# Fitting a nanobody to a charged helix and an exposed backbone

A surface that mixes positive and negative charges is awkward to bind. A partner must displace water from those groups and repay the cost with well-placed hydrogen bonds, salt bridges and nonpolar packing. The site here, on a sugar diacid recognition domain-containing protein from Gammaproteobacteria, combined a helix bearing both kinds of charge with a neighbouring stretch of accessible backbone and hydrophobic side chains.

Target sequence: MSVYLLDEKLAQKIVERTMDIINCNINIMDAKGRIIASGDLNRVGEIHDGALLALSQGRTVDIDKAVIHSLHGVRPGINLPLKLDGKIIGVIGLTGDPTSLKEFGKLVCMTAEMMLE

Starting nanobody (VHH): QVQLQQSGGGLVQAGGSLRLSCAASGRGAGRYSIGWFRQAPGKEREFVGGIRGVLGTTTYADSVRGRFTISRDDAKATVYLQMNSLKPEDTAVYYCATSTRVGSRFRVENMDIWGQGTQVTVSS

Co-folded model of the target and the binder:
């Protein structure tokens, strides 16, 4: 069984390019939920609870006001699994209102996956 | 968390060249955008030029475009400001700076980590 490792440099390039277009913070987490790229560089290296949830459930997780109480270090947003060859290799997170980010997040995630191929 | 250590500078005659260095250390040091700013006596600190994070795109103030070049050594996490065709008007204390927020524009108010500054003096 192969486990794909997300390249930190490529992940940071994805964040930088995406944030040229989008006015919200982007985080990319590896398969262990650790932030490996971010629009807030102080956060690189932290464990992201929203990412852990997305990894465990294998699906997009919306973080809203009601969920925030049980999660550490997480702001409202959406966390989408990043997939390569059908396998979840990490998570991309967008900070902001989950409702307004829903379709936008899907497009950003697709773009990030294409850049990882 | 990231620290910026400057080197270079000094006295040079008009028309001469100098290279300034800004070495970043600490967590994620090679990922930071680095902006160069300068402050002449009696003036406010102004943008000179900058290099964006891992993308490496450079931008320059009009007053230095074509004369100053920014480059980066990724292995050393060091950004260089090559200053050619120096003029007495370039005399200033030069600072490198960064923001912890990706995408911040190169403006003094957006920079939250600064190097210690280095004097560049261009004599007539």
């Amino acid at each position: 069984m192969s486990v794909y490792l997300l390249d930190e440099k490529l992940a940071q390039k994805i964040v930088e390019r995406t944030m040229d277009i989008i006015n919200c913070n982007i985080n990319i987490m590896d398969a262990k939920g650790r932030i490996i790229a971010s629009g807030d560089l102080n956060r690189v290296g932290e464990i992201h609870d929203g990412a852990l949830l997305a990894l465990s459930q294998g699906r997009t997780v919306d973080i809203d006001k009601a969920v925030i109480h049980s999660l550490h270090g997480v702001r409202p947003g959406i966390n989408l699994p990043l997939k390569l060859d059908g396998k979840i290799i990490g998570v991309i997170g967008l900070t902001g209102d989950p409702t307004s980010l829903k379709e936008f997040g899907k497009l950003v995630c697709m773009t990030a996956e294409m850049m990882l191929e | 968390q990231v620290q910026l250590q400057q080197s270079g500078g000094g006295l040079v005659q008009a028309g001469g060249s100098l290279r300034l260095s800004c070495a970043a250390s600490g967590r994620g040091a090679g990922r930071y955008s680095i902006g160069w700013f300068r402050q002449a006596p009696g003036k406010e600190r102004e943008f000179v030029g900058g290099i964006r994070g891992v993308l490496g795109t450079t931008t320059y103030a009009d007053s230095v475009r074509g004369r100053f070049t920014i480059s980066r050594d990724d292995a050393k996490a060091t950004v260089y400001l090559q200053m050619n065709s120096l003029k007495p008007e370039d005399t200033a204390v030069y600072y490198c700076a960064t923001s912890t927020r990706v995408g911040s524009r190169f403006r003094v108010e957006n920079m939250d980590i600064w190097g210690q500054g280095t004097q560049v003096t261009v004599s007539s």

Every structure and outcome described here came from computation, and none was measured experimentally. Residues are numbered sequentially along each chain, without an antibody numbering scheme.

In the starting model, the binder's CDR2 loop lay against the target helix around Lys13, Glu16 and Asp20. CDR1 reached target Leu41 and Val44, and CDR3 spanned the two regions. Each variant made one swap in the parent sequence, meaning the best design at that point.

## Gly28Asn

The Gly28Asn variant was predicted to improve binding over the starting design. Glycine at this CDR1 position had made no lasting contact, whereas asparagine rested against target Val44. Adding a side chain beside that nonpolar surface plausibly outweighed the loss of packing between binder Val102 and target Met19. The swap joined the parent sequence.

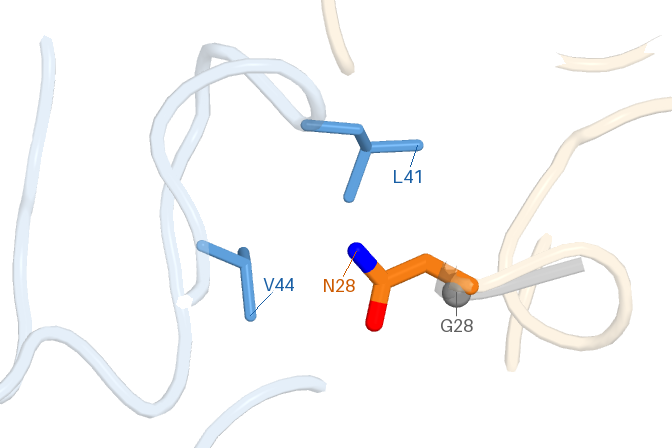
Gly28Asn beside target Leu41 and Val44, with the old side chain in gray, the new one in orange and target residues in blue. The close-ups each come from a single predicted structure, whose polar contacts are dashed; a bond that most other predictions lack is treated as absent in the text.

## Leu55Phe

With Leu55Phe, predicted affinity fell, and leucine stayed. Both residues at this CDR2 position lay against target Lys13, Glu16 and Arg17, but the backbone hydrogen bond to Glu16 disappeared. So did a salt bridge from binder framework residue Asp74 to target Lys9. The rigid ring may have disturbed the loop's seating without reaching any new partner.

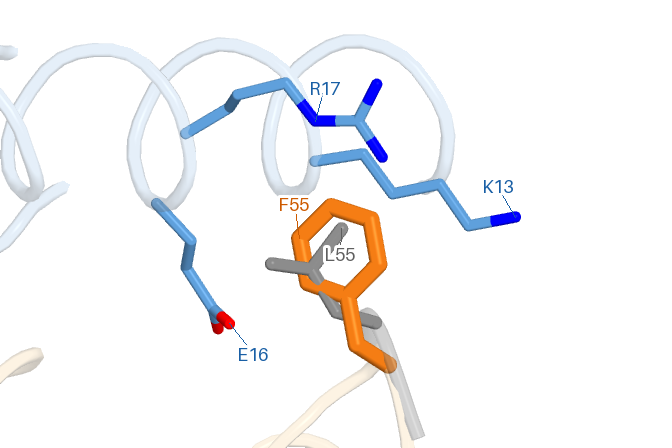
Leu55Phe beside target Lys13, Glu16 and Arg17.

## Val102Ser

Val102Ser was predicted to be detrimental to binding and was dropped. In CDR3, valine had nestled against target Glu16, Gly39 and Leu41. Serine kept the packing and backbone hydrogen bond with Gly39 but lost the other neighbours, suggesting that a small polar side chain left too much of this surface uncovered.

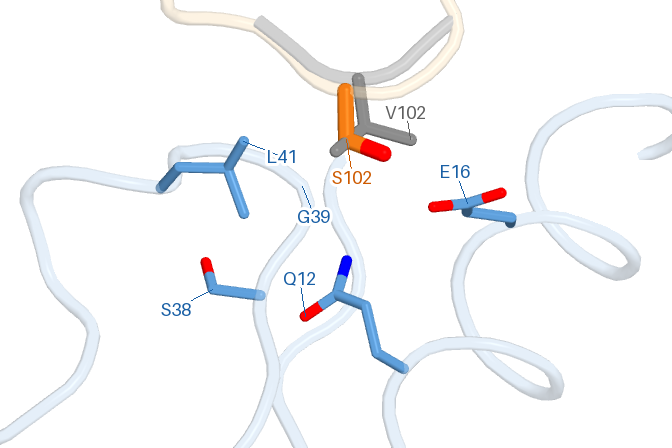
Val102Ser among target Gln12, Glu16, Ser38, Gly39 and Leu41.

## Arg27Leu

With Arg27Leu installed, the nanobody was predicted to be a far inferior binder, so arginine remained. This CDR1 arginine had hydrogen-bonded to the backbone of target Val44, which a leucine side chain cannot do. That loss may have mattered, but the variant could not be placed reliably on the target, leaving its contacts unknown.

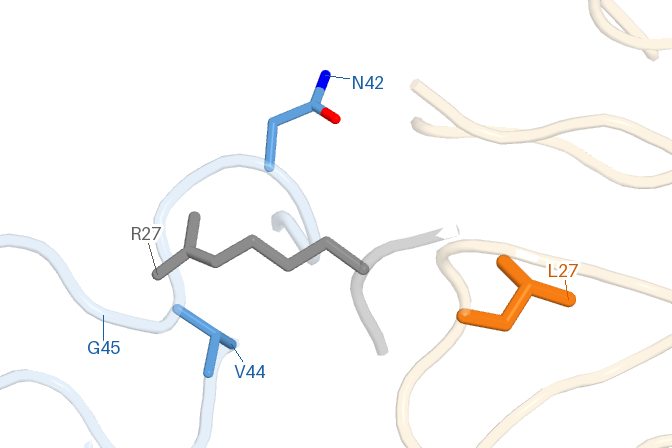
Arg27Leu laid onto the earlier design's pose, near target Asn42, Val44 and Gly45.

## Arg52Asn

The Arg52Asn variant looked like a much worse binder in the predictions and was discarded. Arginine in CDR2 had formed a salt bridge with target Asp20, and asparagine lacks both its charge and its reach. No dependable binding arrangement emerged, so blaming the missing bridge is an inference.

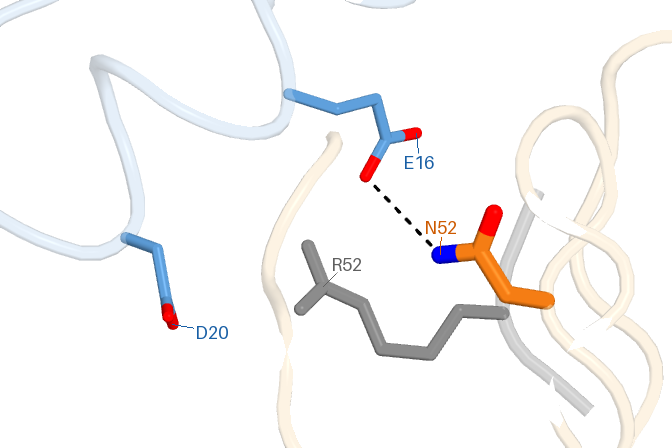
Arg52Asn near target Glu16 and Asp20.

## Gly103Arg

The computed effect of Gly103Arg was to improve binding. Neither residue at this CDR3 position touched the target consistently, so direct contacts did not explain the gain. Elsewhere, binder Arg101 gained a salt bridge with target Asp40, binder Arg31 met target Val44, and binder Val102 traded target Leu41 for Met19. Replacing a flexible glycine may have favoured a different loop shape. The parent sequence now carried Asn28 and Arg103.

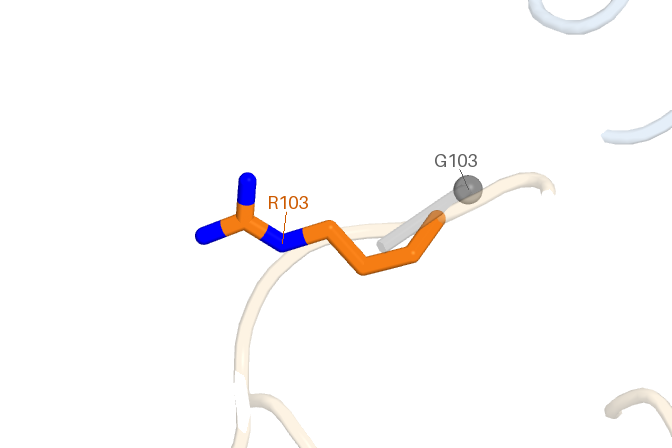
Gly103Arg, with no target residue close enough to be drawn.

## Tyr32Arg

After Tyr32Arg, affinity was expected to decrease, and tyrosine was retained. Both side chains at this CDR1 position leaned on target Leu41. Binder Asn28 gained a hydrogen bond to that leucine's backbone, while binder Arg31 lost its contact with target Val44. An aromatic ring probably covers leucine better than a flexible, charged chain does, although the contacts alone did not settle this.

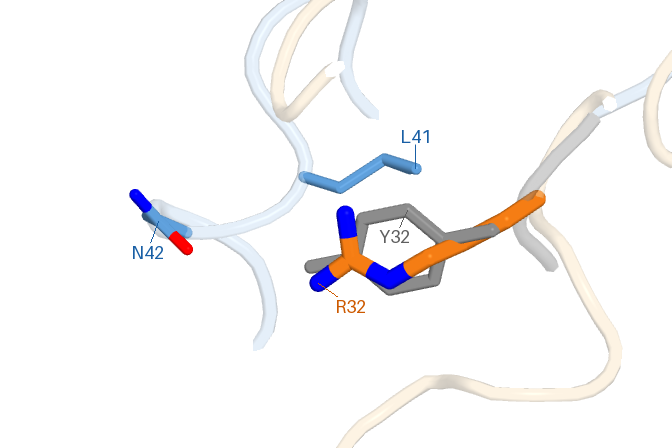
Tyr32Arg beside target Leu41 and Asn42.

## Thr57Ser

Thr57Ser was predicted to be roughly neutral for binding and was not adopted. Neither residue at this CDR2 position engaged the target steadily, so removing a methyl group presumably cost little. A new hydrogen bond from binder Arg27 to the backbone of target Asn42 brought no evident advantage.

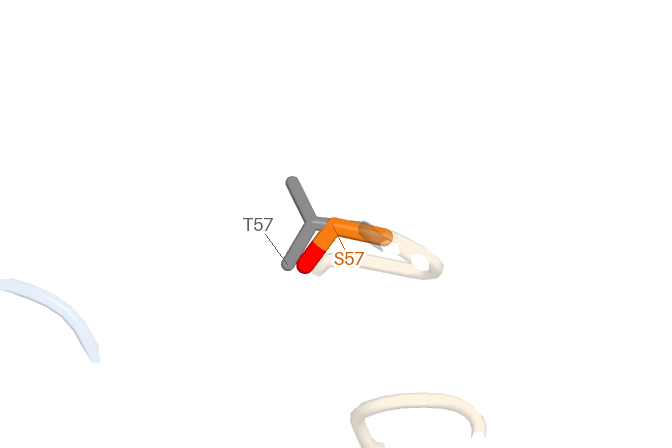
Thr57Ser, with no target residue near enough to appear.

## Thr100Arg

With Thr100Arg in place, the nanobody was modelled as an essentially equivalent binder, and threonine stayed. This CDR3 position kept its backbone-to-backbone hydrogen bond with target Leu41, a bond that needs no particular side chain. Its packing against target Asn42 vanished, as did the bridge from binder Arg101 to target Asp40. A new hydrogen bond from binder Tyr32 to target Asn42 may have compensated.

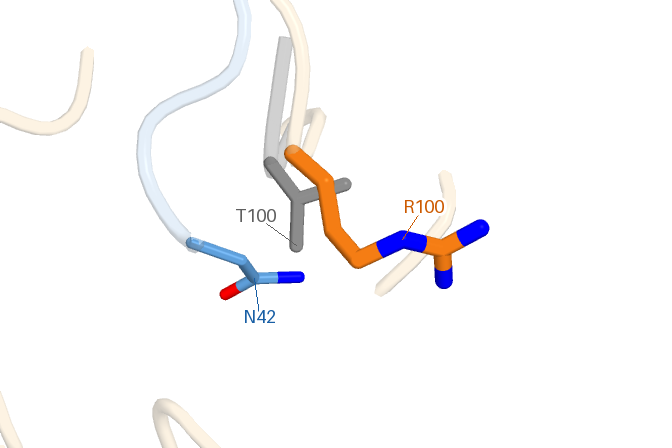
Thr100Arg beside target Asn42.

## Arg52Asp

In the predictions, Arg52Asp looked like a far worse binder than the parent sequence and was rejected. The salt bridge to target Asp20 gave way to a negative charge close to target Glu16, probably turning attraction into repulsion. CDR1 contacts also rearranged, with binder Arg27 and Asn28 gaining hydrogen bonds to the target backbone and binder Arg31 losing its bonds to target Gln12 and Ile36.

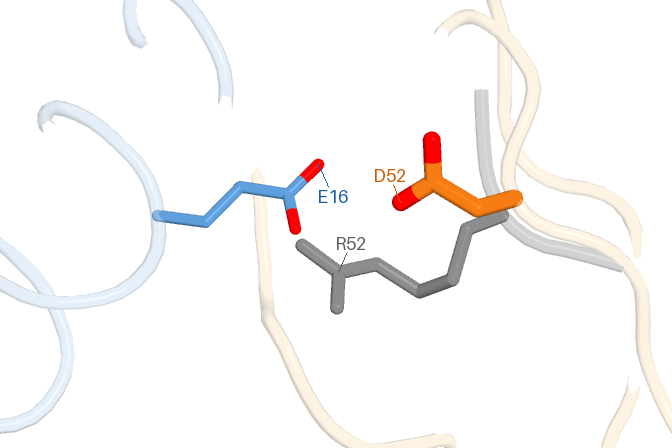
Arg52Asp near target Glu16, with the old binder laid onto the new pose.

## Arg52Ser

Arg52Ser reduced predicted binding and was also set aside. Serine lost the bridge to target Asp20 and only grazed Glu16, although binder Val54 gained packing against that glutamate. The penalty was milder than with aspartate, as expected without repulsion, but neutral asparagine had also fared very badly. Charge therefore seemed to explain the preference for arginine better than the order of its replacements.

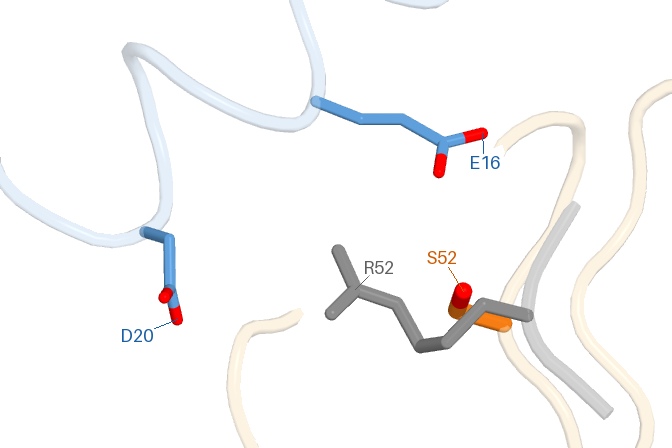
Arg52Ser near target Glu16 and Asp20.

## Leu55Asp

With Leu55Asp, predicted affinity increased. Leucine had spread across target Lys13, Glu16 and Arg17, whereas aspartate concentrated on Lys13, packing against it and forming a salt bridge.

The whole binder shifted as well. Its Arg27 and Asn28 gained hydrogen bonds to the backbones of target Asn42 and Leu41, respectively. Meanwhile, binder Asn28 left target Val44, and binder Arg31 lost its links to target Glu8 and Gln12. The benefit could reflect the charge pair, the new seating or both. Asp55 joined Asn28 and Arg103 in the parent sequence.

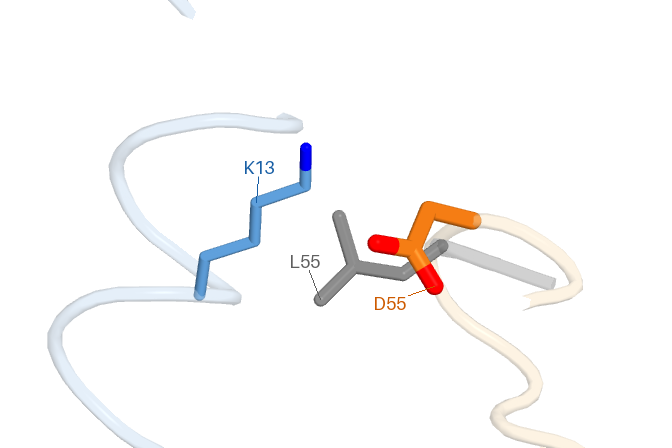
Leu55Asp beside target Lys13, with the old binder laid onto the new pose.

## Arg27Leu in the Asp55 background

Arg27Leu was predicted to be strongly detrimental in this parent sequence too, and was dropped. Arginine had packed against target Asn42 and hydrogen-bonded to its backbone, while leucine found no stable partner. Neighbouring binder Asn28 lost its packing on target Leu41 and its bond to Asn42. New CDR1 contacts with target Val44 and Glu8 apparently could not make up the difference.

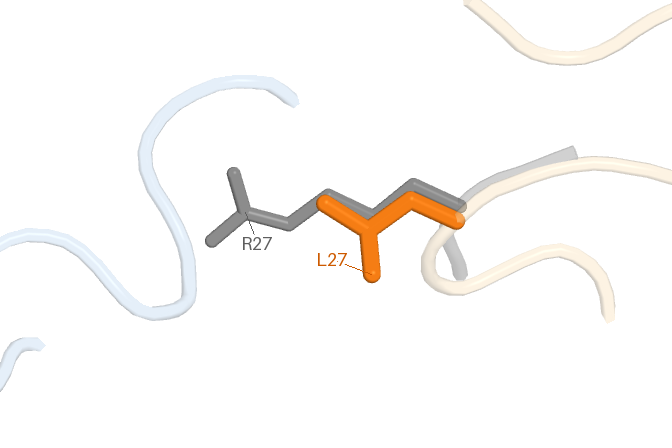
Arg27Leu with the old binder laid onto the new pose and no target residue close enough to be drawn.

## Asp55Trp

With Asp55Trp installed, the nanobody was expected to be an inferior binder, so aspartate remained. Tryptophan covered target Lys13, Glu16 and Arg17 and made hydrogen bonds along the helix, but gave up the salt bridge. The binder moved again, drawing its Arg27 and Asn28 from target Asn42 and Leu41 toward Val44. As with phenylalanine, broad coverage by a ring seemed a poor bargain here.

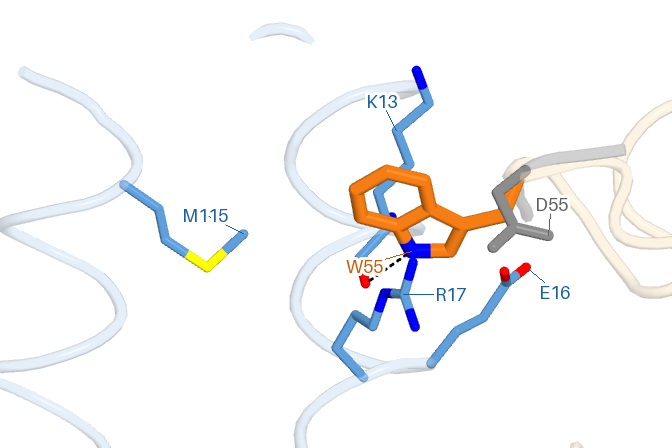
Asp55Trp near target Lys13, Glu16, Arg17 and Met115, with the old binder laid onto the new pose.

## Val102Tyr

As modelled, Val102Tyr looked like neither a better nor a worse binder, and valine was kept. Tyrosine preserved the backbone bond to target Gly39 and the packing on Glu16. It left target Leu41, reached Met19 and hydrogen-bonded to Asp20. Those gains may have been offset in CDR1, which exchanged contacts with target Leu41 and Asn42 for ones with Val44.

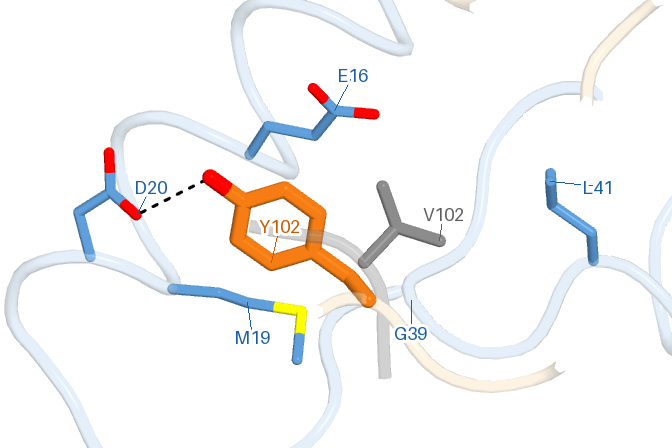
Val102Tyr among target Glu16, Met19, Asp20, Gly39 and Leu41.

## Ser104Gly

Ser104Gly sharply reduced predicted binding and was discarded. This CDR3 serine had lain against target Glu16 and Arg17, bonded backbone to backbone with Glu16, and held Asp20 through both its hydroxyl and its backbone. Glycine maintained none of these contacts. Since even the backbone bonds went, the side chain probably helped hold the loop in shape.

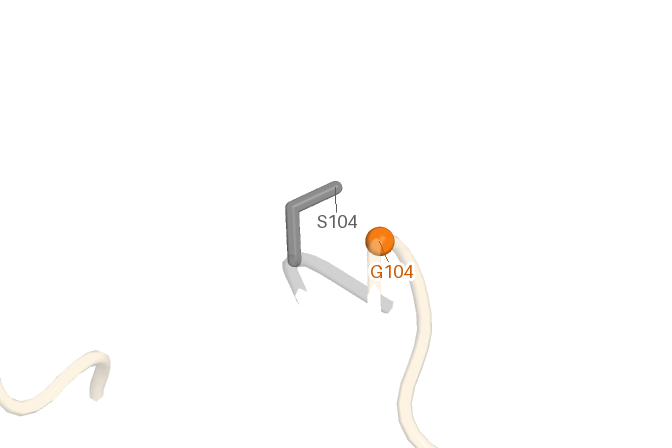
Ser104Gly with the old binder laid onto the new pose and no target residue near enough to appear.

## Arg27Phe

With Arg27Phe, computed affinity dropped steeply, and arginine stayed. The ring still touched target Asn42 but could not hydrogen-bond to its backbone, and binder Asn28 again lost contacts with target Leu41 and Asn42. Together with the leucine variants, this suggested that nonpolar bulk could not replace arginine's polar tip.

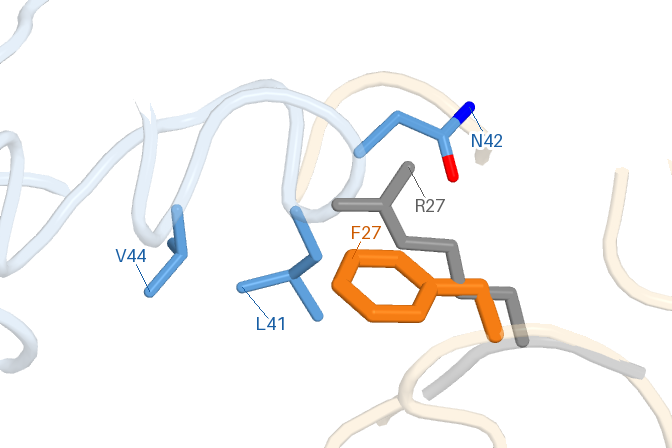
Arg27Phe near target Leu41, Asn42 and Val44.

## What the predictions favoured

The best design combined Gly28Asn, Leu55Asp and Gly103Arg. It was predicted to bind far better than the starting nanobody, and its interface was modelled with confidence.

Final sequence: QVQLQQSGGGLVQAGGSLRLSCAASGRNAGRYSIGWFRQAPGKEREFVGGIRGVDGTTTYADSVRGRFTISRDDAKATVYLQMNSLKPEDTAVYYCATSTRVRSRFRVENMDIWGQGTQVTVSS

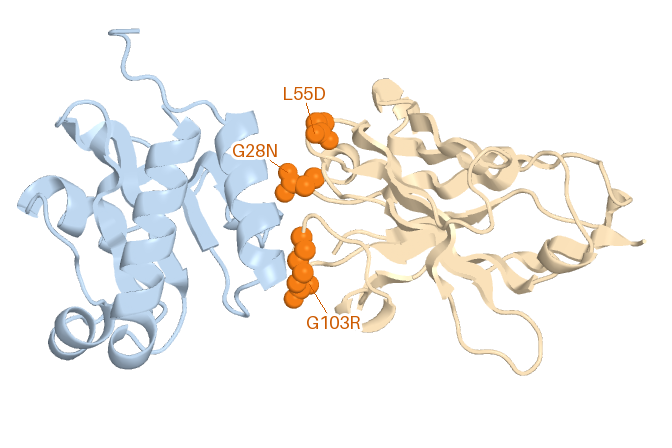
The final complex, with the target in pale blue, the binder in pale orange and the side chains changed by Gly28Asn, Leu55Asp and Gly103Arg as orange spheres.

Along the target helix, the predictions favoured matched charges. Binder Asp55 paired with target Lys13, while binder Arg52 served the acidic patch, bridging to target Asp20 at first and Glu16 in the end. Binder Ser104 supplied a hydroxyl and backbone bonds to that same patch.

Around target Leu41 and Asn42, they favoured hydrogen-bond donors at binder positions 27 and 28 and tyrosine over arginine at 32. Binder position 102 did best with a side chain able to pack, either valine or tyrosine, while its backbone held target Gly39. Arginine was preferred to glycine at binder position 103, perhaps indirectly at first, although it finally rested on target Met19.

The swaps to avoid in the binder, by these predictions, were hydrophobic residues at 27, neutral or acidic ones at 52, aromatic rings at 55, serine at 102 and glycine at 104.